The target is the bacterial large ribosomal subunit protein bL21.

Target sequence: MFAIVKTGGKQYRVEPGLKLRVEKLAAEPGSQVELPVLLLGGEGTRVGTPFVEGAKVVAEVLAHGRGKKITISKFKAKVQYRRKKGHRQPYTEILIKEIQG

Starting binder sequence: GKTYKVNIFIDGDNVFFIIEDENDNVIAIKAAKSKTNEVEFEVDGKKMTLYVDFDYDDLSKPPTATVEDPDTGKKYKVEVEVERLQ

Structure prediction before any mutation:
């Protein structure tokens, strides 16, 4: 089972046990956060309208930092993004605990 | 003008279209069987059509997309990304 969640204006594919860097969250390291679910996939598909009712992803906040965003295989139409200066994007590292729903 | 954002996720035979407005609000999520290039959705009760142009078998080429109001023929810019889930 996997979920697509939305946080900080971005979308992430997640599954239990995954560690990932997301847009900075206000929550303190050691606390838990709940992320809204756009889509549940794997053995069945549930699509949100826009969010899947009764579904959530529980994650633990591990740390905050600054650095490059996590690179995934994407292609953006019409605009190639260029990093012309040493901008370091604030991020939060989270551990996905469970997908509820 | 108004610009839409669309994230397309390919998961085996399923394709998911996550459609956002220019303020990053999700306005529609559509699921389709593979290789569709056209999706209908609603914005504030108004029917709109998303057209996408990319090769499902070759993601090395840049995707393009347009949103069209079928009643007026007006077309809107779309920022589009395609990702194959593994």
């Amino acid at each position: 089972m996997f979920a697509i969640v939305k946080t900080g204006g971005k979308q992430y594919r997640v599954e239990p046990g995954l560690k990932l860097r997301v847009e900075k969250l206000a929550a303190e390291p050691g606390s838990q956060v709940e992320l809204p679910v756009l889509l549940l996939g794997g053995e069945g598909t549930r699509v949100g309208t826009p969010f899947v009712e009764g579904a959530k992803v529980v994650a633990e906040v591990l740390a905050h930092g600054r650095g490059k965003k996590i690179t995934i295989s994407k292609f953006k139409a019409k605009v190639q993004y260029r990093r012309k200066k040493g901008h370091r994007q604030p991020y939060t590292e989270i551990l996905i605990k469970e997908i509820q729903g | 003008g108004k610009t839409y954002k669309v994230n397309i996720f390919i998961d085996g035979d399923n394709v998911f279209f996550i459609i956002e407005d220019e303020n990053d609000n999700v306005i529609a999520i559509k699921a389709a069987k593979s290789k569709t290039n056209e999706v209908e959705f609603e914005v504030d009760g108004k029917k709109m059509t998303l057209y996408v142009d990319f090769d499902y078998d070759d993601l090395s080429k840049p995707p393009t997309a347009t949103v069209e109001d079928p009643d007026t023929g007006k077309k809107y810019k779309v920022e589009v990304e395609v990702e194959r889930l593994q």

All structures and changes in binding described here are computed predictions, and none has been confirmed by measurement.

Adding F9Y+D11M+E20D+A31R to the starting binder is predicted to make binding much tighter, and this design becomes the baseline. On the binder's first strand, Tyr9 keeps the contact that phenylalanine made with target Ile4 and adds a hydrogen bond to target Gln11, while binder Asn7 loses its own. Met11 reaches target Leu39 as well as Phe2, nonpolar neighbors that plausibly suit it better than aspartate. The shorter Asp20 retains the salt bridge to target Lys6 but gives up a hydrogen bond to Gln11, and Arg31 only grazes the target. The pose also shifts, and no single substitution can take the credit.

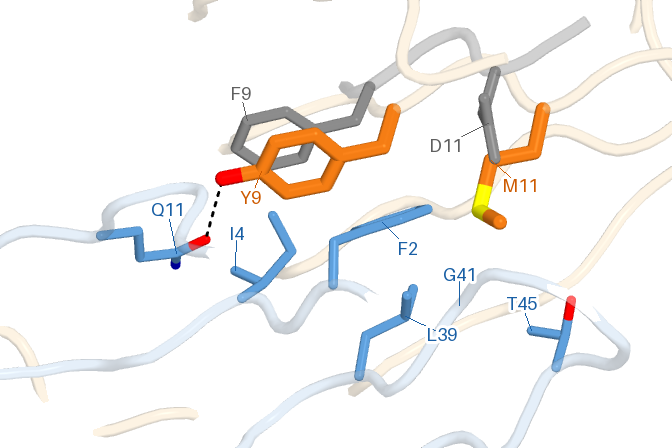
D11M and F9Y near target Phe2, Ile4, Gln11 and Leu39, with old side chains in gray, new ones in orange and target residues in blue. The close-ups each come from a single predicted structure, whose polar contacts are dashed; the discussion ignores those that don't recur across predictions.

The M11K+F16L+V26T variant is expected to bind far worse than the baseline. No reliable complex emerges, so only the former contacts can guide interpretation. Binder Met11 and Phe16 both lie against target Leu39, and Val26 against target Lys6 and Pro50. Adding charge, reducing bulk and introducing a hydroxyl may together erode this largely nonpolar packing.

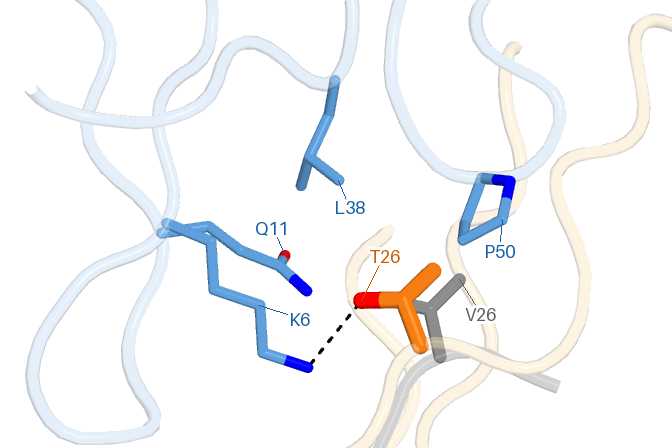
V26T near target Lys6, Gln11, Leu38 and Pro50.

If Y9F+I29H+L85I is introduced, the computed verdict is severe impairment, with no dependable placement of the binder. Phe9 lacks the hydroxyl that bonds to target Gln11. His29 puts a polar ring where isoleucine meets target Leu38, Val47, Gly48 and Pro50, and Ile85 changes the branching of a side chain resting on target Phe2, Ile4 and Arg13. Any of these could contribute.

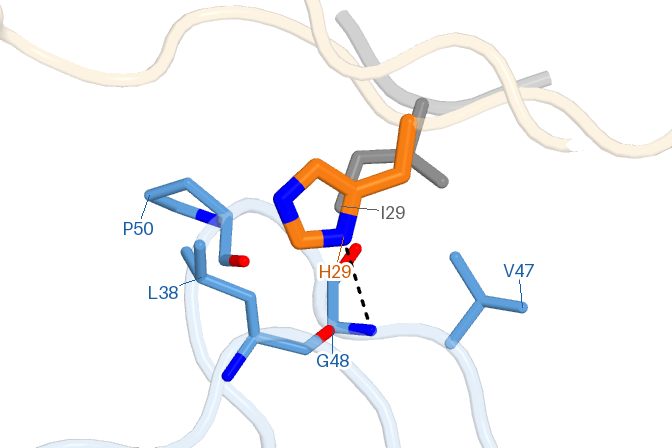
I29H near target Leu38, Val47, Gly48 and Pro50.

In the model, V6L+F16I+D24N favors complex formation, and it is carried forward as the baseline. On the binder's second strand, Ile16 keeps target Leu39 and Val47 but releases Thr45, which binder Met11 now touches. Loop residue Asn24 preserves the backbone hydrogen bond to target Lys6 and the contact with Gly9, while Leu6 has no stable contact with the target. These small rearrangements do not clearly explain the gain.

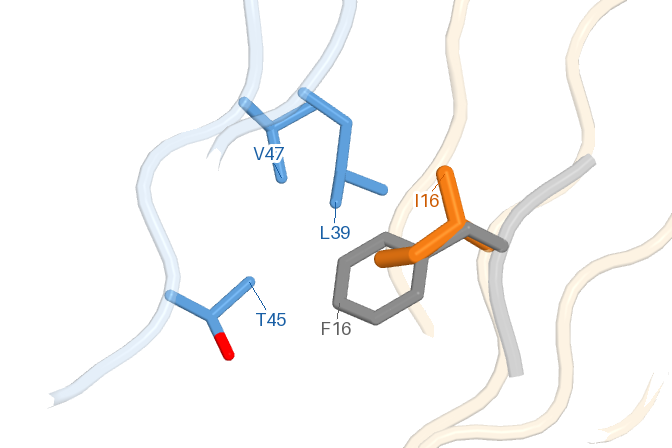
F16I near target Leu39, Thr45 and Val47.

I18M+I29D seems, by prediction, to hurt binding badly, and the binder's position becomes uncertain. In the baseline, binder Ile18 rests against target Leu38 and Ile29 against target Val47, Gly48 and Pro50. Methionine is more flexible than isoleucine, and aspartate would bring a charge against nonpolar side chains and backbone carbonyls, so either may fit poorly.

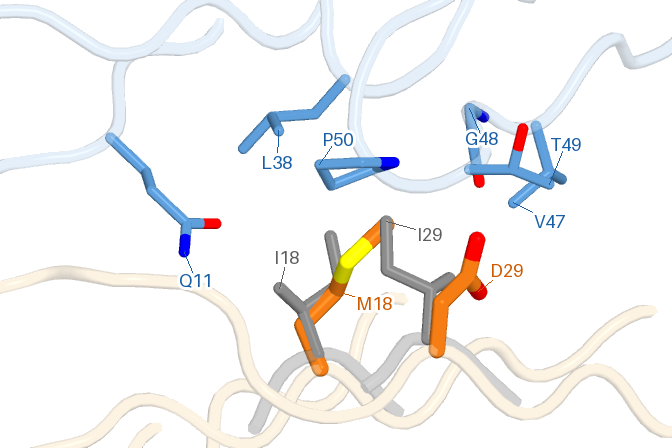
I29D and I18M laid onto the earlier design's pose, near target Gln11, Leu38, Val47, Gly48 and Pro50.

Adding M11E+I18N+E83D+L85F is expected to make binding much weaker, and no credible complex is found. Glu11 and Asn18 replace the binder's nonpolar partners for target Leu39 and Leu38, probably making those leucines harder to bury. Asp83 shortens a side chain that only brushes target Arg13, and Phe85 enlarges the one beside target Phe2 and Ile4.

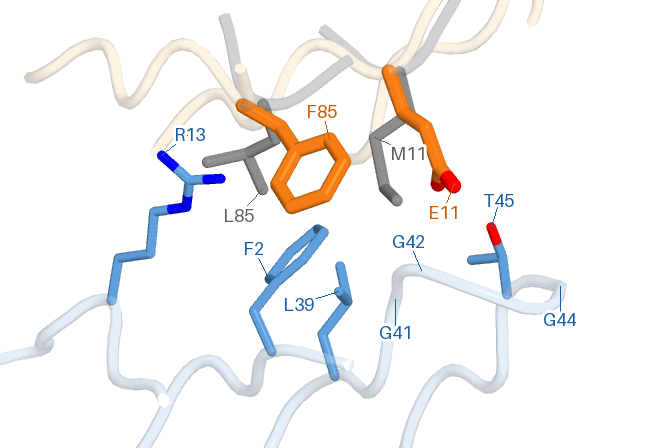
L85F and M11E laid onto the earlier design's pose, near target Phe2, Arg13, Leu39 and Thr45.

The V26I+R31K variant is predicted to bind about as well as the baseline, which is retained. The larger Ile26 keeps target Lys6 and Pro50 and extends to Phe51. Lys31, on the binder's third strand, loses the contact arginine made with target Thr45 and only skims Val47. The gain and loss may cancel, or both may be minor.

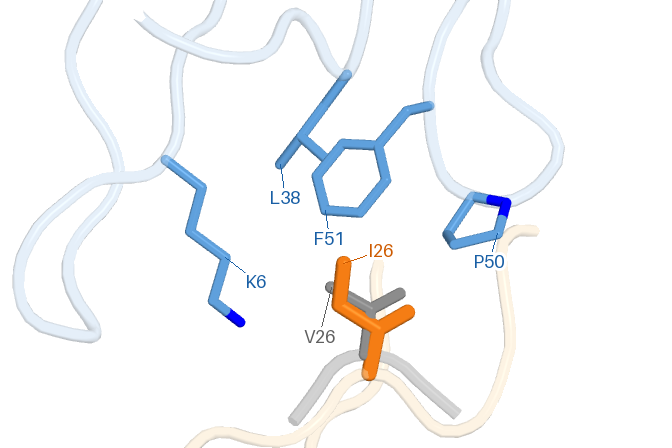
V26I near target Lys6, Leu38, Pro50 and Phe51.

If D20S+L85F is introduced, the modelled result is a large impairment. Ser20, short and uncharged, loses the salt bridge to target Lys6, whereas Phe85 touches the same target residues as leucine did. Elsewhere, binder Met11, Ile16 and Ile18 lose contact with target Thr45, Val47 and Leu38, respectively. The missing charge pair is a plausible cause, although the bulkier ring could also disturb the fit.

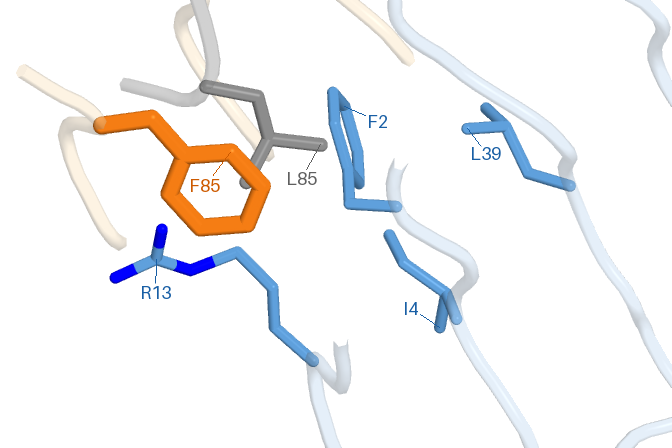
L85F near target Phe2, Ile4, Arg13 and Leu39.

E22D+I29N+T66I+Q86N is computed to leave complex formation essentially unaffected and is not adopted. Asn29 stays against target Val47, Gly48 and Pro50, and its amide adds hydrogen bonds to the backbone of Leu38, Gly48 and Pro50. The other new side chains make no lasting contact with the target. Binder Ile16 loses target Leu39, which, with the cost of taking an amide out of water, may offset the new bonds.

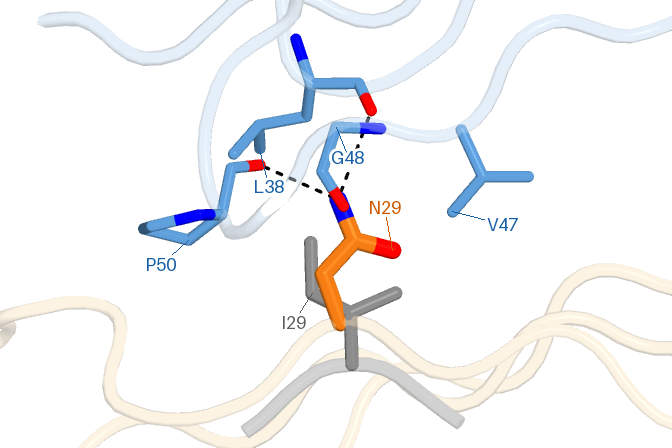
I29N near target Leu38, Val47, Gly48 and Pro50.

N14E+I16F+I29N seems not to matter for predicted binding, so the baseline stands. Asn29 forms the same backbone hydrogen bonds, and the restored Phe16 regains target Thr45 alongside Leu39 and Val47. Binder Met11, however, loses target Leu39, and Glu14 has no persistent partner on the target. Additional contacts evidently need not improve a design.

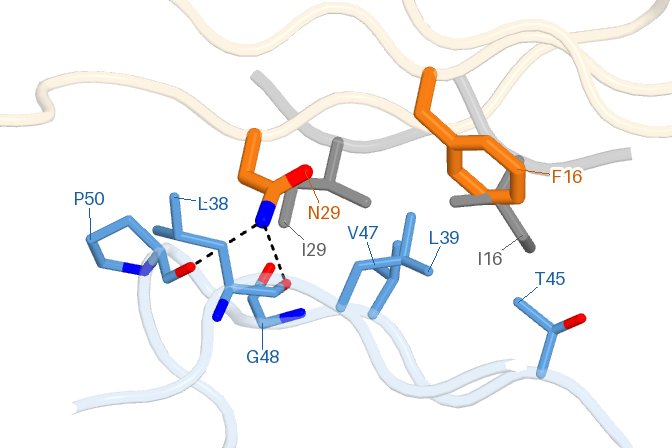
I29N and I16F near target Leu38, Leu39, Thr45, Val47, Gly48 and Pro50.

Adding I18K+L85I should, by the model, make binding far weaker, with no trustworthy arrangement of the two chains. Lys18 brings a charge to the binder position that covers target Leu38, probably at a considerable cost in desolvation. Ile85 is chemically conservative, but it also appeared in an earlier unsuccessful design and cannot be assumed harmless.

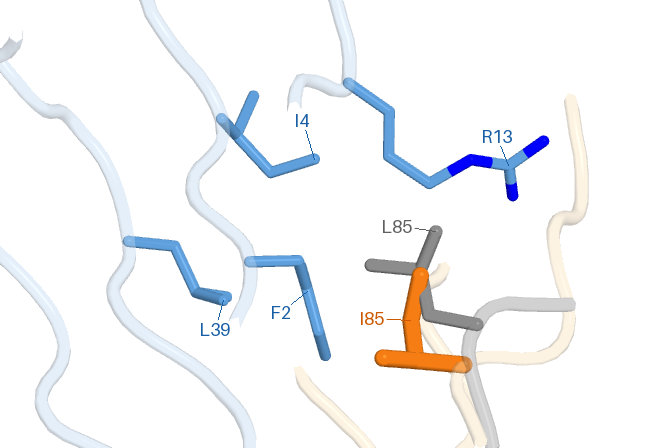
L85I near target Phe2, Ile4, Arg13 and Leu39.

The I18H+I29A+L85K+Q86R variant is predicted to bind much worse and finds no convincing position on the target. His18 makes the partner of target Leu38 more polar, and Ala29 offers neither the bulk of isoleucine nor the amide of asparagine. At the binder's C-terminus, Lys85 and Arg86 add positive charge near target Phe2 and Arg13, which may spoil packing and cause repulsion.

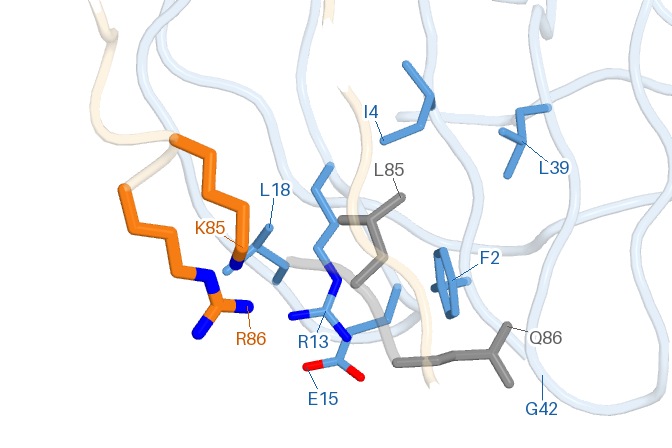
L85K and Q86R laid onto the earlier design's pose, near target Phe2, Ile4 and Arg13.

If P63A+K74I+K75R is introduced, the predicted verdict is impairment. None of these binder positions, one in a loop and two in the seventh strand, touches the target consistently before or after substitution. The contacts therefore do not explain the result, though removing a proline or a charge might affect the binder's own structure.

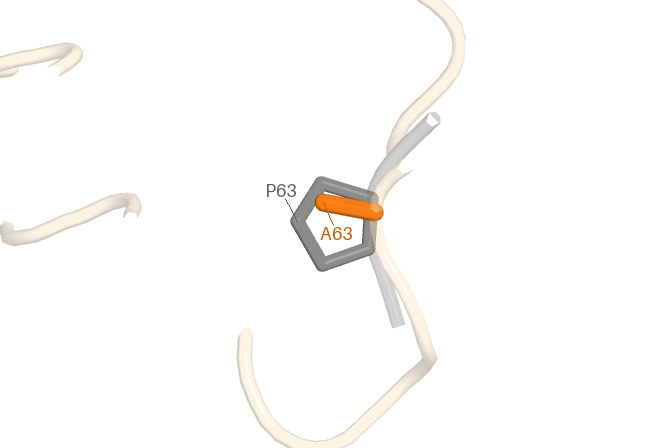
P63A, with no target residue close enough to be drawn.

Y9F+D20Q+E83Q is expected to strongly disfavor complex formation, and the binding mode is left unresolved. Phe9 cannot supply the hydrogen bond to target Gln11, and neutral Gln20 cannot form the salt bridge to target Lys6. Gln83 removes a further negative charge at the margin of target Arg13. The combined loss of polar pairing is a reasonable explanation.

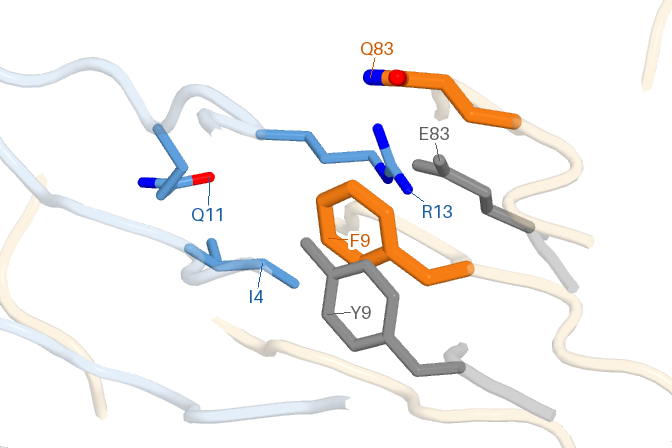
Y9F and E83Q near target Ile4, Gln11 and Arg13.

Y9R+I18E+I29V+L85W appears in the prediction to hurt binding severely, yielding no well-defined complex. Arg9 and Glu18 place charges where the binder covers target Ile4 and Leu38. Val29 shrinks the contact surface offered to target Val47 and Pro50, while Trp85 may be too large for the space by target Phe2 and Arg13. Their effects cannot be separated.

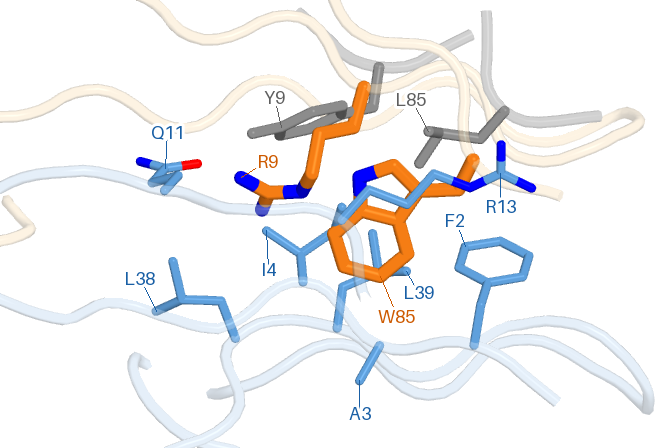
L85W and Y9R laid onto the earlier design's pose, near target Phe2, Ile4, Gln11 and Arg13.

Adding Y9F+M11F+E83D is modelled to make binding much weaker, again without a reliable pose. Phe11 sets a rigid ring where flexible methionine fits against target Leu39 and Thr45, and Asp83 alters only a marginal contact. Each design that reverts Tyr9 to phenylalanine fares badly, suggesting that its hydrogen bond to target Gln11 matters, although Y9F is never tested alone.

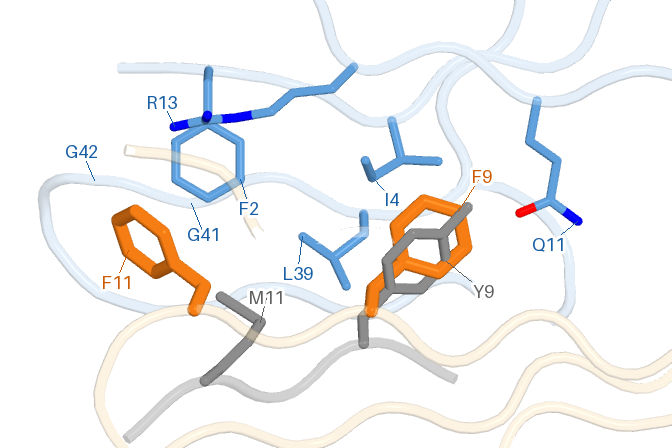
M11F and Y9F near target Phe2, Ile4, Gln11 and Leu39.

The N24D+I29N variant is predicted to bind better and becomes the baseline. Asp24 keeps the backbone hydrogen bond to target Lys6 and the contact with Gly9, and its restored charge may complement that lysine. Asn29 again bonds to the backbone of target Leu38, Gly48 and Pro50. Binder Tyr9 gains target Leu39 as Ile16 loses it, and Val26 gains target Leu38 and Phe51. Since I29N brought no gain in other combinations, and Asp24 was replaced in an earlier improvement, any benefit seems to depend on context.

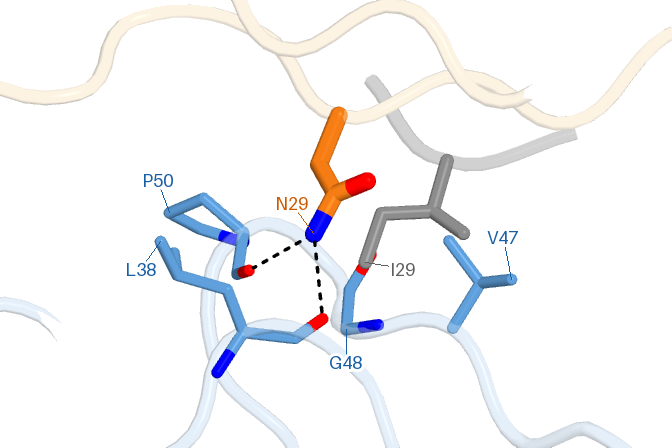
I29N near target Leu38, Val47, Gly48 and Pro50.

This design is the best overall. It carries V6L+F9Y+D11M+F16I+E20D+I29N+A31R, has a confidently modelled interface and is predicted to bind far better than the starting binder.

Final binder sequence: GKTYKLNIYIMGDNVIFIIDDENDNVIANKRAKSKTNEVEFEVDGKKMTLYVDFDYDDLSKPPTATVEDPDTGKKYKVEVEVERLQ

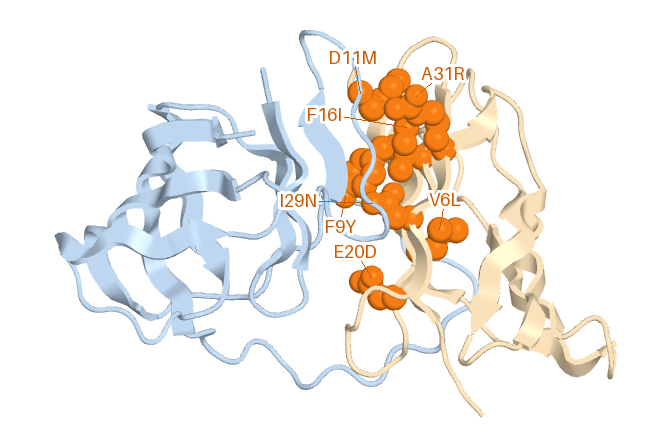
The whole final complex, with the target in pale blue, the binder in pale orange and side chains that differ from the start as orange spheres.

The predictions favor a binder that covers the target's nonpolar strand and loop residues with closely fitting side chains. Binder Met11 serves target Leu39 and Thr45, Ile16 serves Val47, and Ile18 serves Leu38. Binder Val26 lies against target Lys6, Leu38, Pro50 and Phe51, and Leu85 against Phe2, Ile4 and Arg13. Phenylalanine at binder position 16 and isoleucine at 26 also appear tolerable.

The favored polar groups have specific partners. These are a tyrosine at binder position 9 for target Gln11, a carboxylate at 20 for Lys6, and an asparagine at 29 for the backbone of Leu38, Gly48 and Pro50. Binder Asp24 adds a backbone hydrogen bond to target Lys6, and Arg31 bonds to the backbone of target Thr45.

The predictions argue against removing the Tyr9 hydroxyl or the charge at position 20, replacing Ile18 or Leu85, putting a charge or ring at position 11 in place of methionine, and using anything tried at 29 other than isoleucine or asparagine. Because every design combines substitutions, these preferences remain inferences from recurring patterns.